# Minibinder design against a GCN5-related N-acetyltransferase

The target was a GCN5-related N-acetyltransferase from Alphaproteobacteria.

Target sequence: MLVQRWFALTRGMLPALAARHRWPIRFDHCFMRVCLDHAFGRPWRTVVGAPAIRNMTGAELLAAVAVAERIAANPEILPALNRESLRLRRQ

Starting binder: DVVEKLVEEALEKYDGLDTDDEVEQAASEVVQKYSDKEGIPDWDEKDELLDQVERRLREIVRERRRRRR

In silico complex, binder last:
Amino acid sequence: MLVQRWFALTRGMLPALAARHRWPIRFDHCFMRVCLDHAFGRPWRTVVGAPAIRNMTGAELLAAVAVAERIAANPEILPALNRESLRLRRQ
Amino acid sequence: DVVEKLVEEALEKYDGLDTDDEVEQAASEVVQKYSDKEGIPDWDEKDELLDQVERRLREIVRERRRRRR
Repeated sequence: MLVQRWFALTRGMLPALAARHRWPIRFDHCFMRVCLDHAFGRPWRTVVGAPAIRNMTGAELLAAVAVAERIAANPEILPALNRESLRLRRQ
Repeated sequence: DVVEKLVEEALEKYDGLDTDDEVEQAASEVVQKYSDKEGIPDWDEKDELLDQVERRLREIVRERRRRRR
């Protein structure tokens, strides 16, 4: 199920990778922010209301999971995606 | 009031708040510590605190740079 996969990635797999790859972030809410912002191309709260898990469509959740999957497969991209999330929030 | 306490904690514990990455790292650490202590499991709630703490820290760091010119 997409919800289970979302949490498995953001709470399990990505945090486990964080120490090995010396990422700037290591907590679930940080990874969730990166994946949602990238999936939407802008701060996620401008797209869906909190709580995101209840208000996302299946397509939106699928897009966010796809970002998380890509990071897990290519850990080197995380720092750039995180910096982009931070840049979006300065606007 | 919680945001101000977390901001103060971040400023006390972390010296290197010069980059957005450093601010985020400090903010996420104090938010997670608070969430663990208070039993706040909701990631949306942690995300809101993170956003507010980060914004406040960036303001303080920016103000400190202006004073040092």

Every structure and binding effect described here was predicted by computation, not measured.

## Helix 3 and the target's His29

In round 1, predicted affinity with isoleucine in place of the binder's Asp44 and tyrosine in place of Leu50 was severely compromised. Ile44 packed against target Trp44 but lost the aspartate's hydrogen bonds to target Arg45 and Ala52. Tyr50 stayed on target His29 while trading Arg33 for Leu86. Either substitution could have been responsible, and the starting design remained the template.

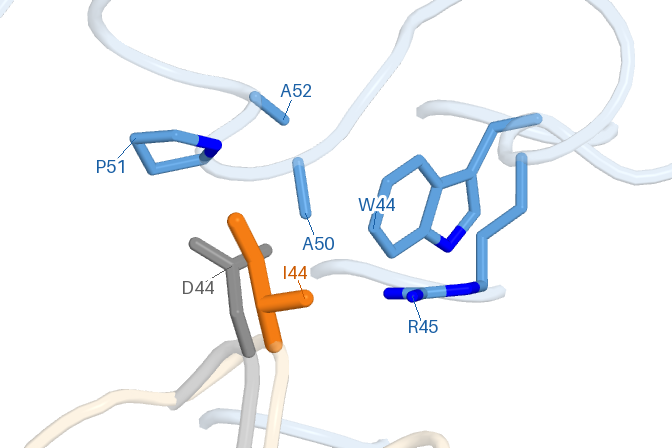
Isoleucine (orange) in place of Asp44 (gray), with target Trp44, Arg45 and Ala52 in blue. Dashes in these pictures mark polar contacts in a single prediction; only those that persist from model to model count as bonds in the text.

In round 2, with glutamate in place of Asp44 and glutamine in place of Leu50, the complex was predicted to form more readily. Glu44 reached target Trp44 while keeping both hydrogen bonds. Gln50 gave target His29 a hydrogen bond that leucine's side chain cannot make, which may have helped. This design became the template.

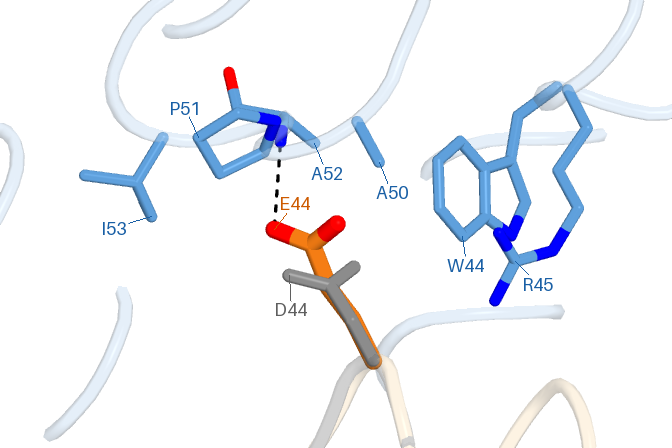
Glutamate in place of Asp44, beside target Trp44, Arg45 and Ala52.

In round 3, leucine in place of Gln25 and asparagine in place of Lys46 produced looser predicted binding than the template. Position 25 still only grazed target Pro24. The short, neutral Asn46 lost the salt bridge to target Asp28, a plausible cost, and binder Glu54 lost its bridge to target Arg33.

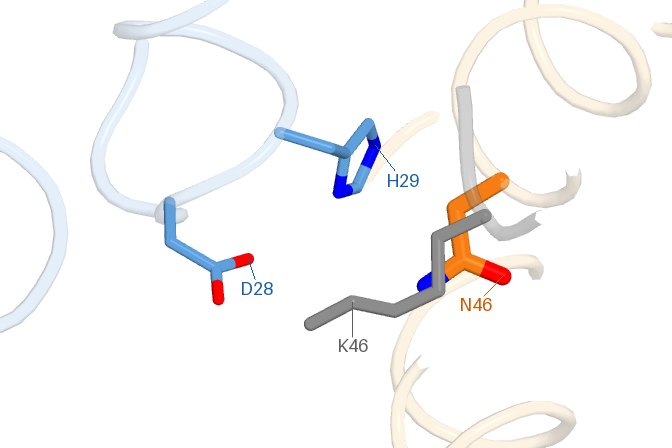
Asparagine in place of Lys46, near target Asp28 and His29.

With leucine in place of Glu24 and arginine in place of Lys46 in round 4, binding was expected to be poorer. Leu24 kept its packing but gave up polar bonds to target Arg33 and Asn82. Arg46 still paired with target Asp28, yet approached the like charge of target Arg11.

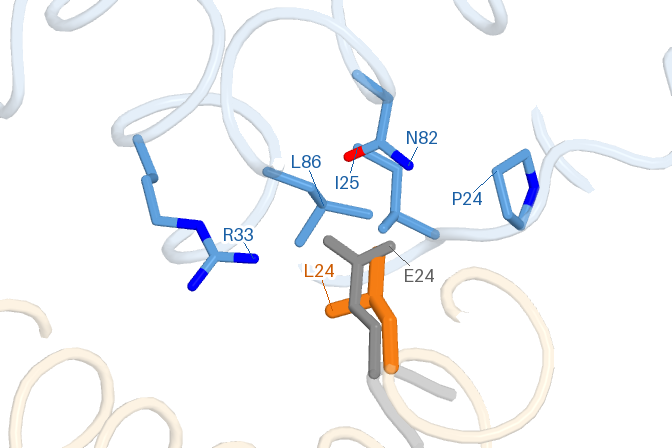
Leucine in place of Glu24, among target Ile25, Arg33, Asn82 and Leu86.

Round 5 put leucine in place of Gln50 and aspartate in place of Glu54. The modelled grip loosened. Leu50 only brushed target His29, without a hydrogen bond. The shorter Asp54 switched from target Arg33 to Arg90, which lost its salt bridge with binder Asp20.

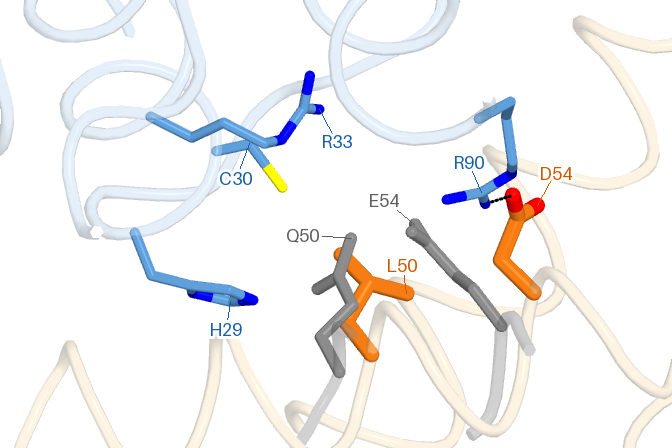
Leucine in place of Gln50 and aspartate in place of Glu54, with target His29, Arg33 and Arg90.

In round 6, with proline in place of Glu24, leucine in place of Gln25, threonine in place of Val31 and glutamate in place of Gln50, predicted affinity fell. Glu50 kept a hydrogen bond to target His29. The proline lost contact with target Ile25, Arg33 and Asn82 and, lacking a backbone amide hydrogen, may have strained helix 2.

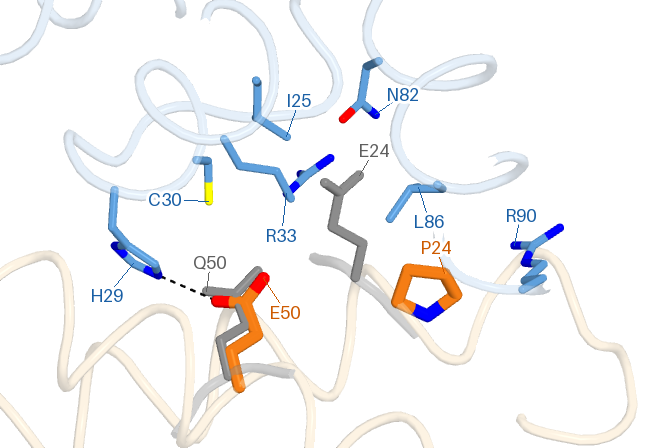
Proline in place of Glu24 and glutamate in place of Gln50, with target His29, Arg33 and Asn82.

## The target's Phe27 loop and arginines

In round 7, computed affinity with aspartate in place of Ser28, arginine in place of Pro41, aspartate in place of Glu44 and glutamate in place of Asp47 was compromised. The binder's new Asp28 hydrogen-bonded to target Arg26 and His29, and Glu47 added a bridge to target Arg33. Arg41 stayed peripheral, while position 44 left target Trp44. These contacts, largely gains, did not explain the decline.

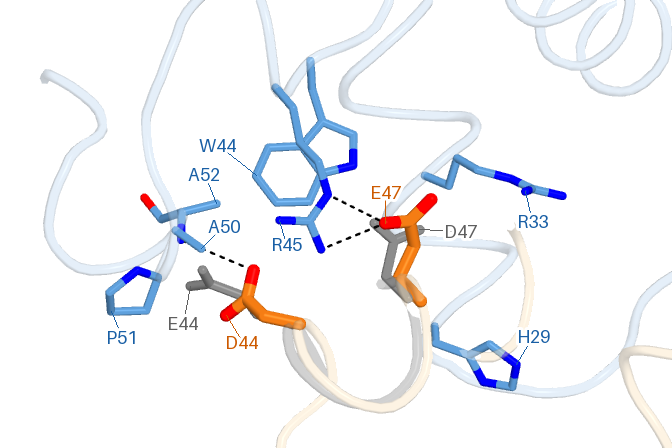
Aspartate in place of Glu44 and glutamate in place of Asp47, near target Arg33, Trp44 and Arg45.

In round 8, with leucine in place of Glu29 and threonine in place of Lys46, the complex was predicted to form less readily. Both kept their packing, but the salt bridges to target Arg26 and Asp28 disappeared, suggesting that packing alone was a poor substitute for charge pairing.

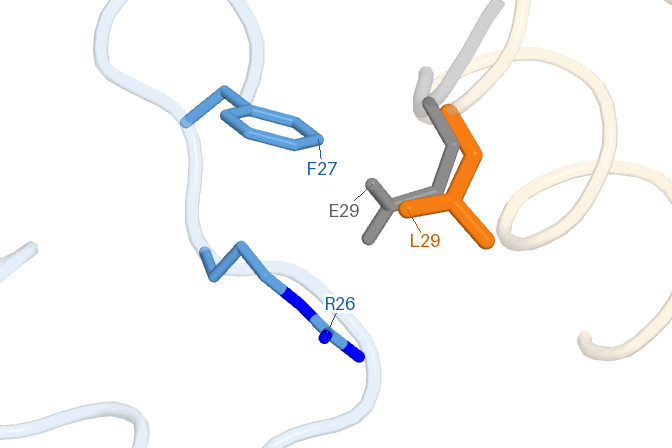
Leucine in place of Glu29, beside target Arg26 and Phe27.

In round 9, methionine in place of Gln50 and serine in place of Asp51 gave looser modelled binding. Met50 lay against target His29 without glutamine's hydrogen bond, and the small, neutral Ser51 lost the bridge to target Arg89.

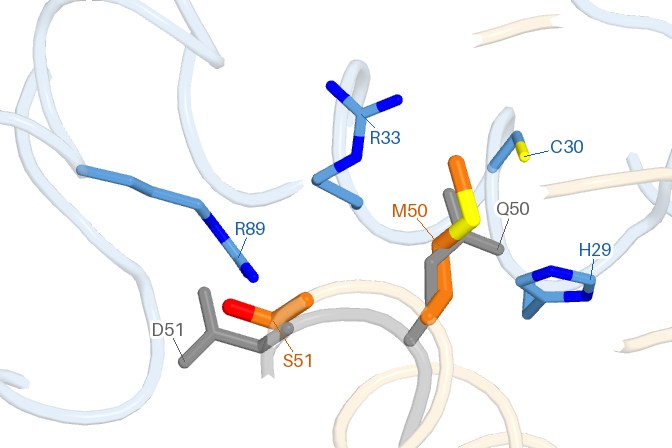
Methionine in place of Gln50 and serine in place of Asp51, with target His29 and Arg89.

With glutamine in place of Glu24, isoleucine in place of both Gln32 and Gln50, and glutamate in place of Asp47 in round 10, binding was expected to be much poorer. Gln24 lost the bridge to target Arg33, Ile50 lost the hydrogen bond to target His29, and binder Ser28 and Glu29 came off target Phe27. New contacts from Ile32 to target His29 and from Glu47 to target Arg89 apparently could not compensate.

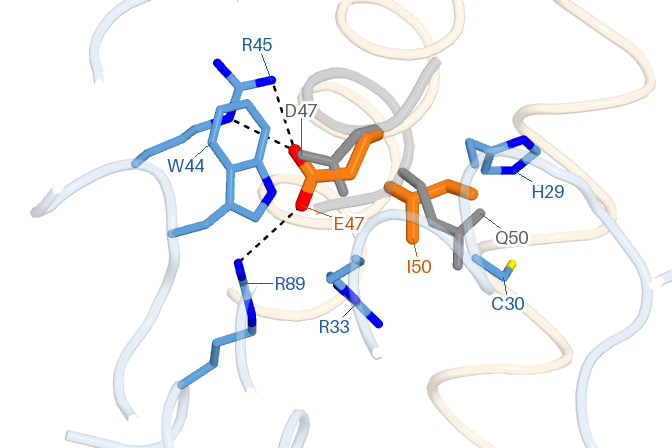
Glutamate in place of Asp47 and isoleucine in place of Gln50, near target His29, Arg45 and Arg89.

## Around the binder's Trp43

Round 11 put tyrosine in place of Asp20, asparagine in place of Trp43, phenylalanine in place of Glu44 and valine in place of Asp47. The predicted grip loosened sharply. Trp43 had spread its large ring across target His29, Met32, Leu36, Trp44 and Ala52, and Asn43 and Phe44 covered a shifted patch that included target Trp6. Tyr20 and Val47 also forfeited bridges to target Arg90 and Arg45, so no single cause stood out.

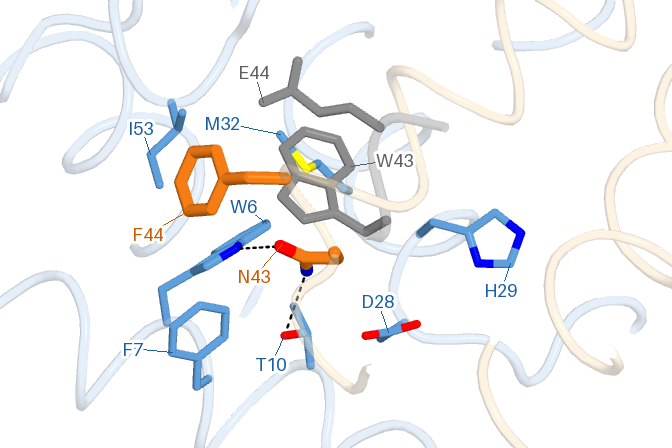
Asparagine in place of Trp43 and phenylalanine in place of Glu44, among target Trp6, Phe7 and Met32.

In round 12, with proline in place of Glu44 and glycine in place of Lys46, computed affinity fell steeply. The binder could not be placed reliably enough to read its contacts. Both residues tend to destabilize helices, so helix 3 may have suffered.

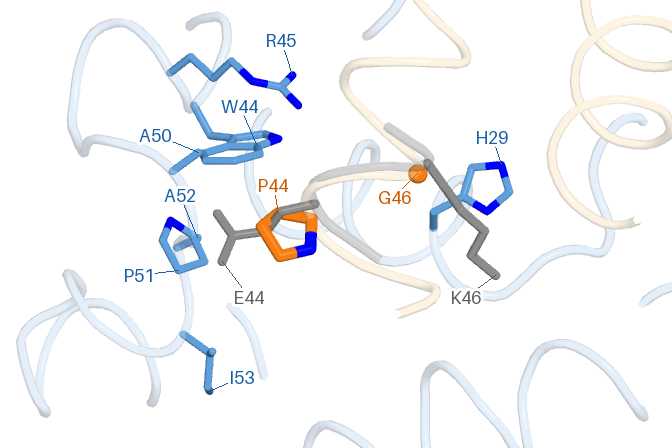
Proline in place of Glu44 and glycine in place of Lys46, with target His29, Trp44 and Arg45.

## Helix 2 and the target's Trp44–Arg45 surface

In round 13, predicted affinity with asparagine in place of Ser28 and arginine in place of Glu48 was compromised. Asn28 rested on target Phe27 as serine had. Arg48 brought a positive charge close to target Arg45, making repulsion a plausible cause.

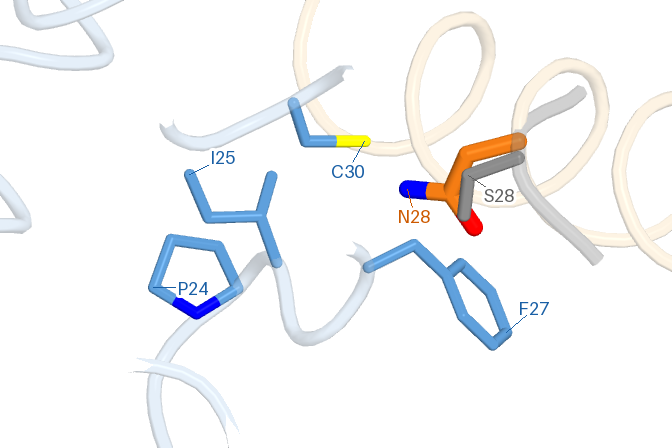
Asparagine in place of Ser28, near target Ile25 and Phe27.

In round 14, with methionine in place of Gln25 and aspartate in place of Glu48, the complex was predicted to form about as readily. Old and new side chains alike only skimmed target Pro24 and Arg45, respectively, and position 48 stayed acidic. The template was kept.

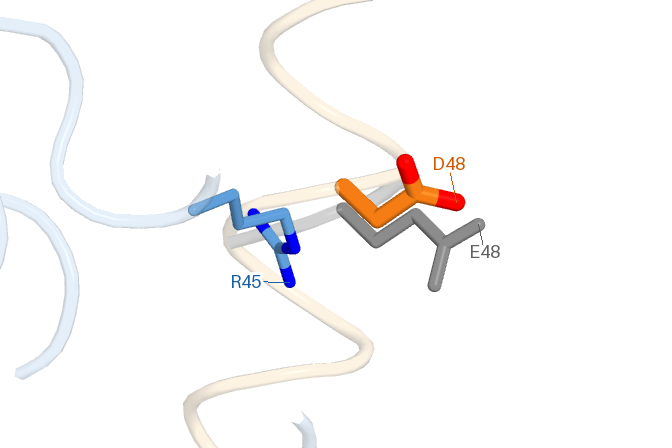
Aspartate in place of Glu48, beside target Arg45.

In round 15, methionine in place of Glu24, aspartate in place of Glu29, glutamate in place of Asp51 and lysine in place of Arg58 produced roughly equivalent predicted binding. Met24 exchanged polar bonds with target Arg33 and Asn82 for packing on Pro24, suggesting that those bonds were replaceable. Asp29 kept its bridge to target Arg26, Glu51 bridged target Arg45 as well as Arg89, and Lys58 stayed marginal. The template again stood.

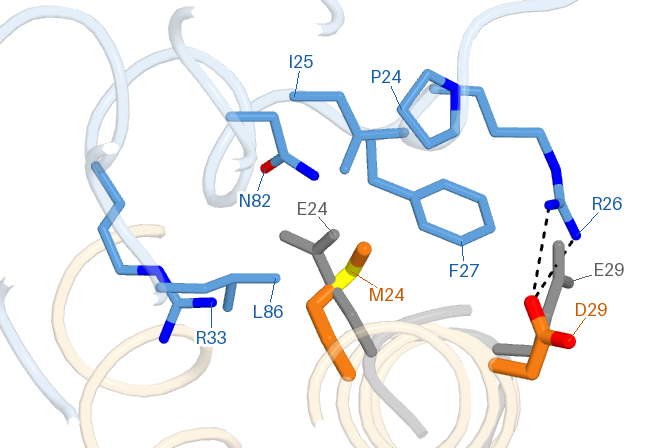
Methionine in place of Glu24 and aspartate in place of Glu29, with target Pro24, Arg26 and Leu86.

With isoleucine in place of Leu17 and threonine in place of Gln25 in round 16, binding was expected to be better. Thr25 hydrogen-bonded to the backbone of target Pro24, which glutamine had hardly touched. That bond seemed the likelier cause, although Ile17, in a loop without lasting target contact, could have acted indirectly. Both entered the template.

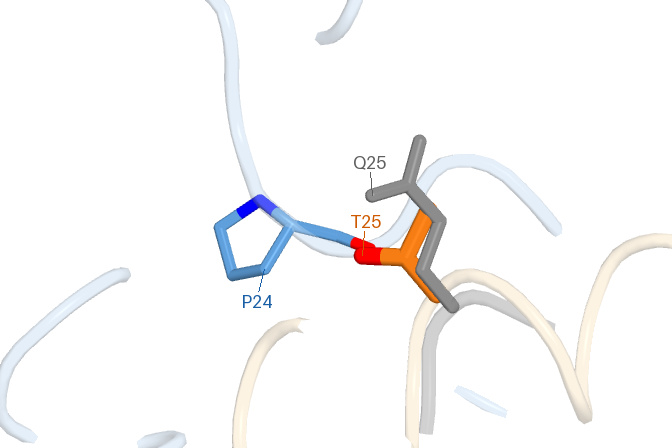
Threonine in place of Gln25, beside target Pro24.

Round 17 put glutamate in place of both Lys5 and Asp21, asparagine in place of Glu24 and arginine in place of Glu44. The modelled grip tightened. Glu5 made no stable contact, Glu21 stayed on target Pro24, and Asn24 held target Asn82 and Leu86 but released Ile25 and Arg33. Arg44 retained only its packing on target Trp44. These local changes did not explain the gain, though binder Asp47 acquired bridges to target Arg33 and Arg89. All four substitutions were carried forward.

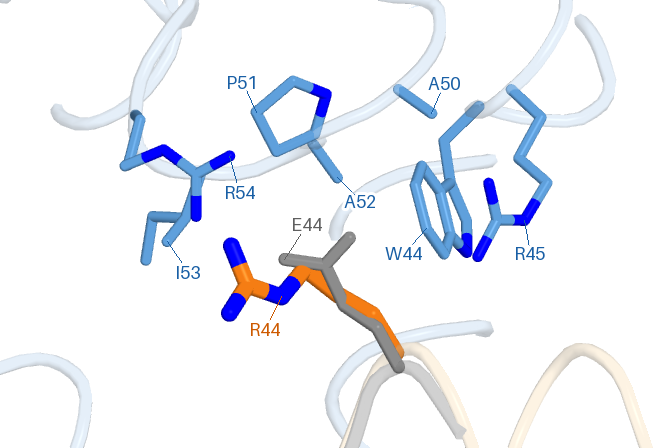
Arginine in place of Glu44, near target Trp44, Arg45 and Ala52.

## The whole interface

The round 17 design was the best overall and was predicted to bind far better than the start. Its new residues were Glu5, Ile17, Glu21, Asn24, Thr25, Arg44 and Gln50.

Final binder: DVVEELVEEALEKYDGIDTDEEVNTAASEVVQKYSDKEGIPDWREKDELQDQVERRLREIVRERRRRRR

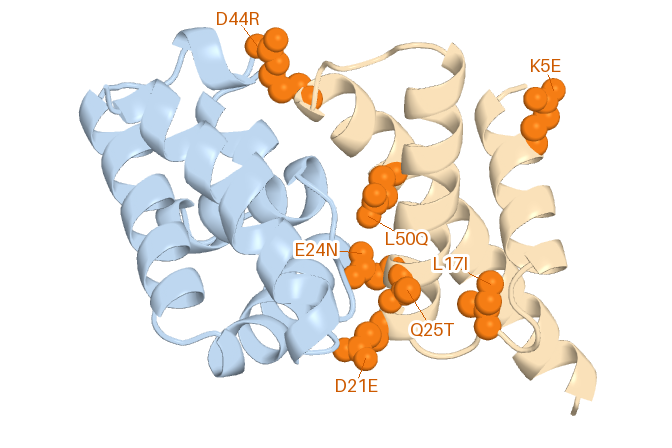
The final complex, with the target pale blue, the binder pale orange and side chains changed from the start as orange spheres.

The predictions favored a large aromatic residue, binder Trp43, on the target's Met32, Leu36 and Trp44, together with acids facing the target's arginines. From binder to target, Asp20 paired with Arg90, Glu29 with Arg26, Glu48 with Arg45, Asp47 and Glu54 with Arg33, and Asp47 and Asp51 with Arg89. Lysine was preferred at 46, opposite target Asp28. Neutral hydrogen-bonding side chains completed the interface, with Asn24, Thr25 and Gln50 meeting target Asn82, Pro24 and His29. Position 44 accepted a long side chain of either charge against target Trp44.

The predictions disfavored hydrophobic residues at binder position 50, a positive charge at 48, replacement of Trp43 or Lys46, and proline or glycine in the contacting helices. Because every round combined substitutions, each preference remained an inference.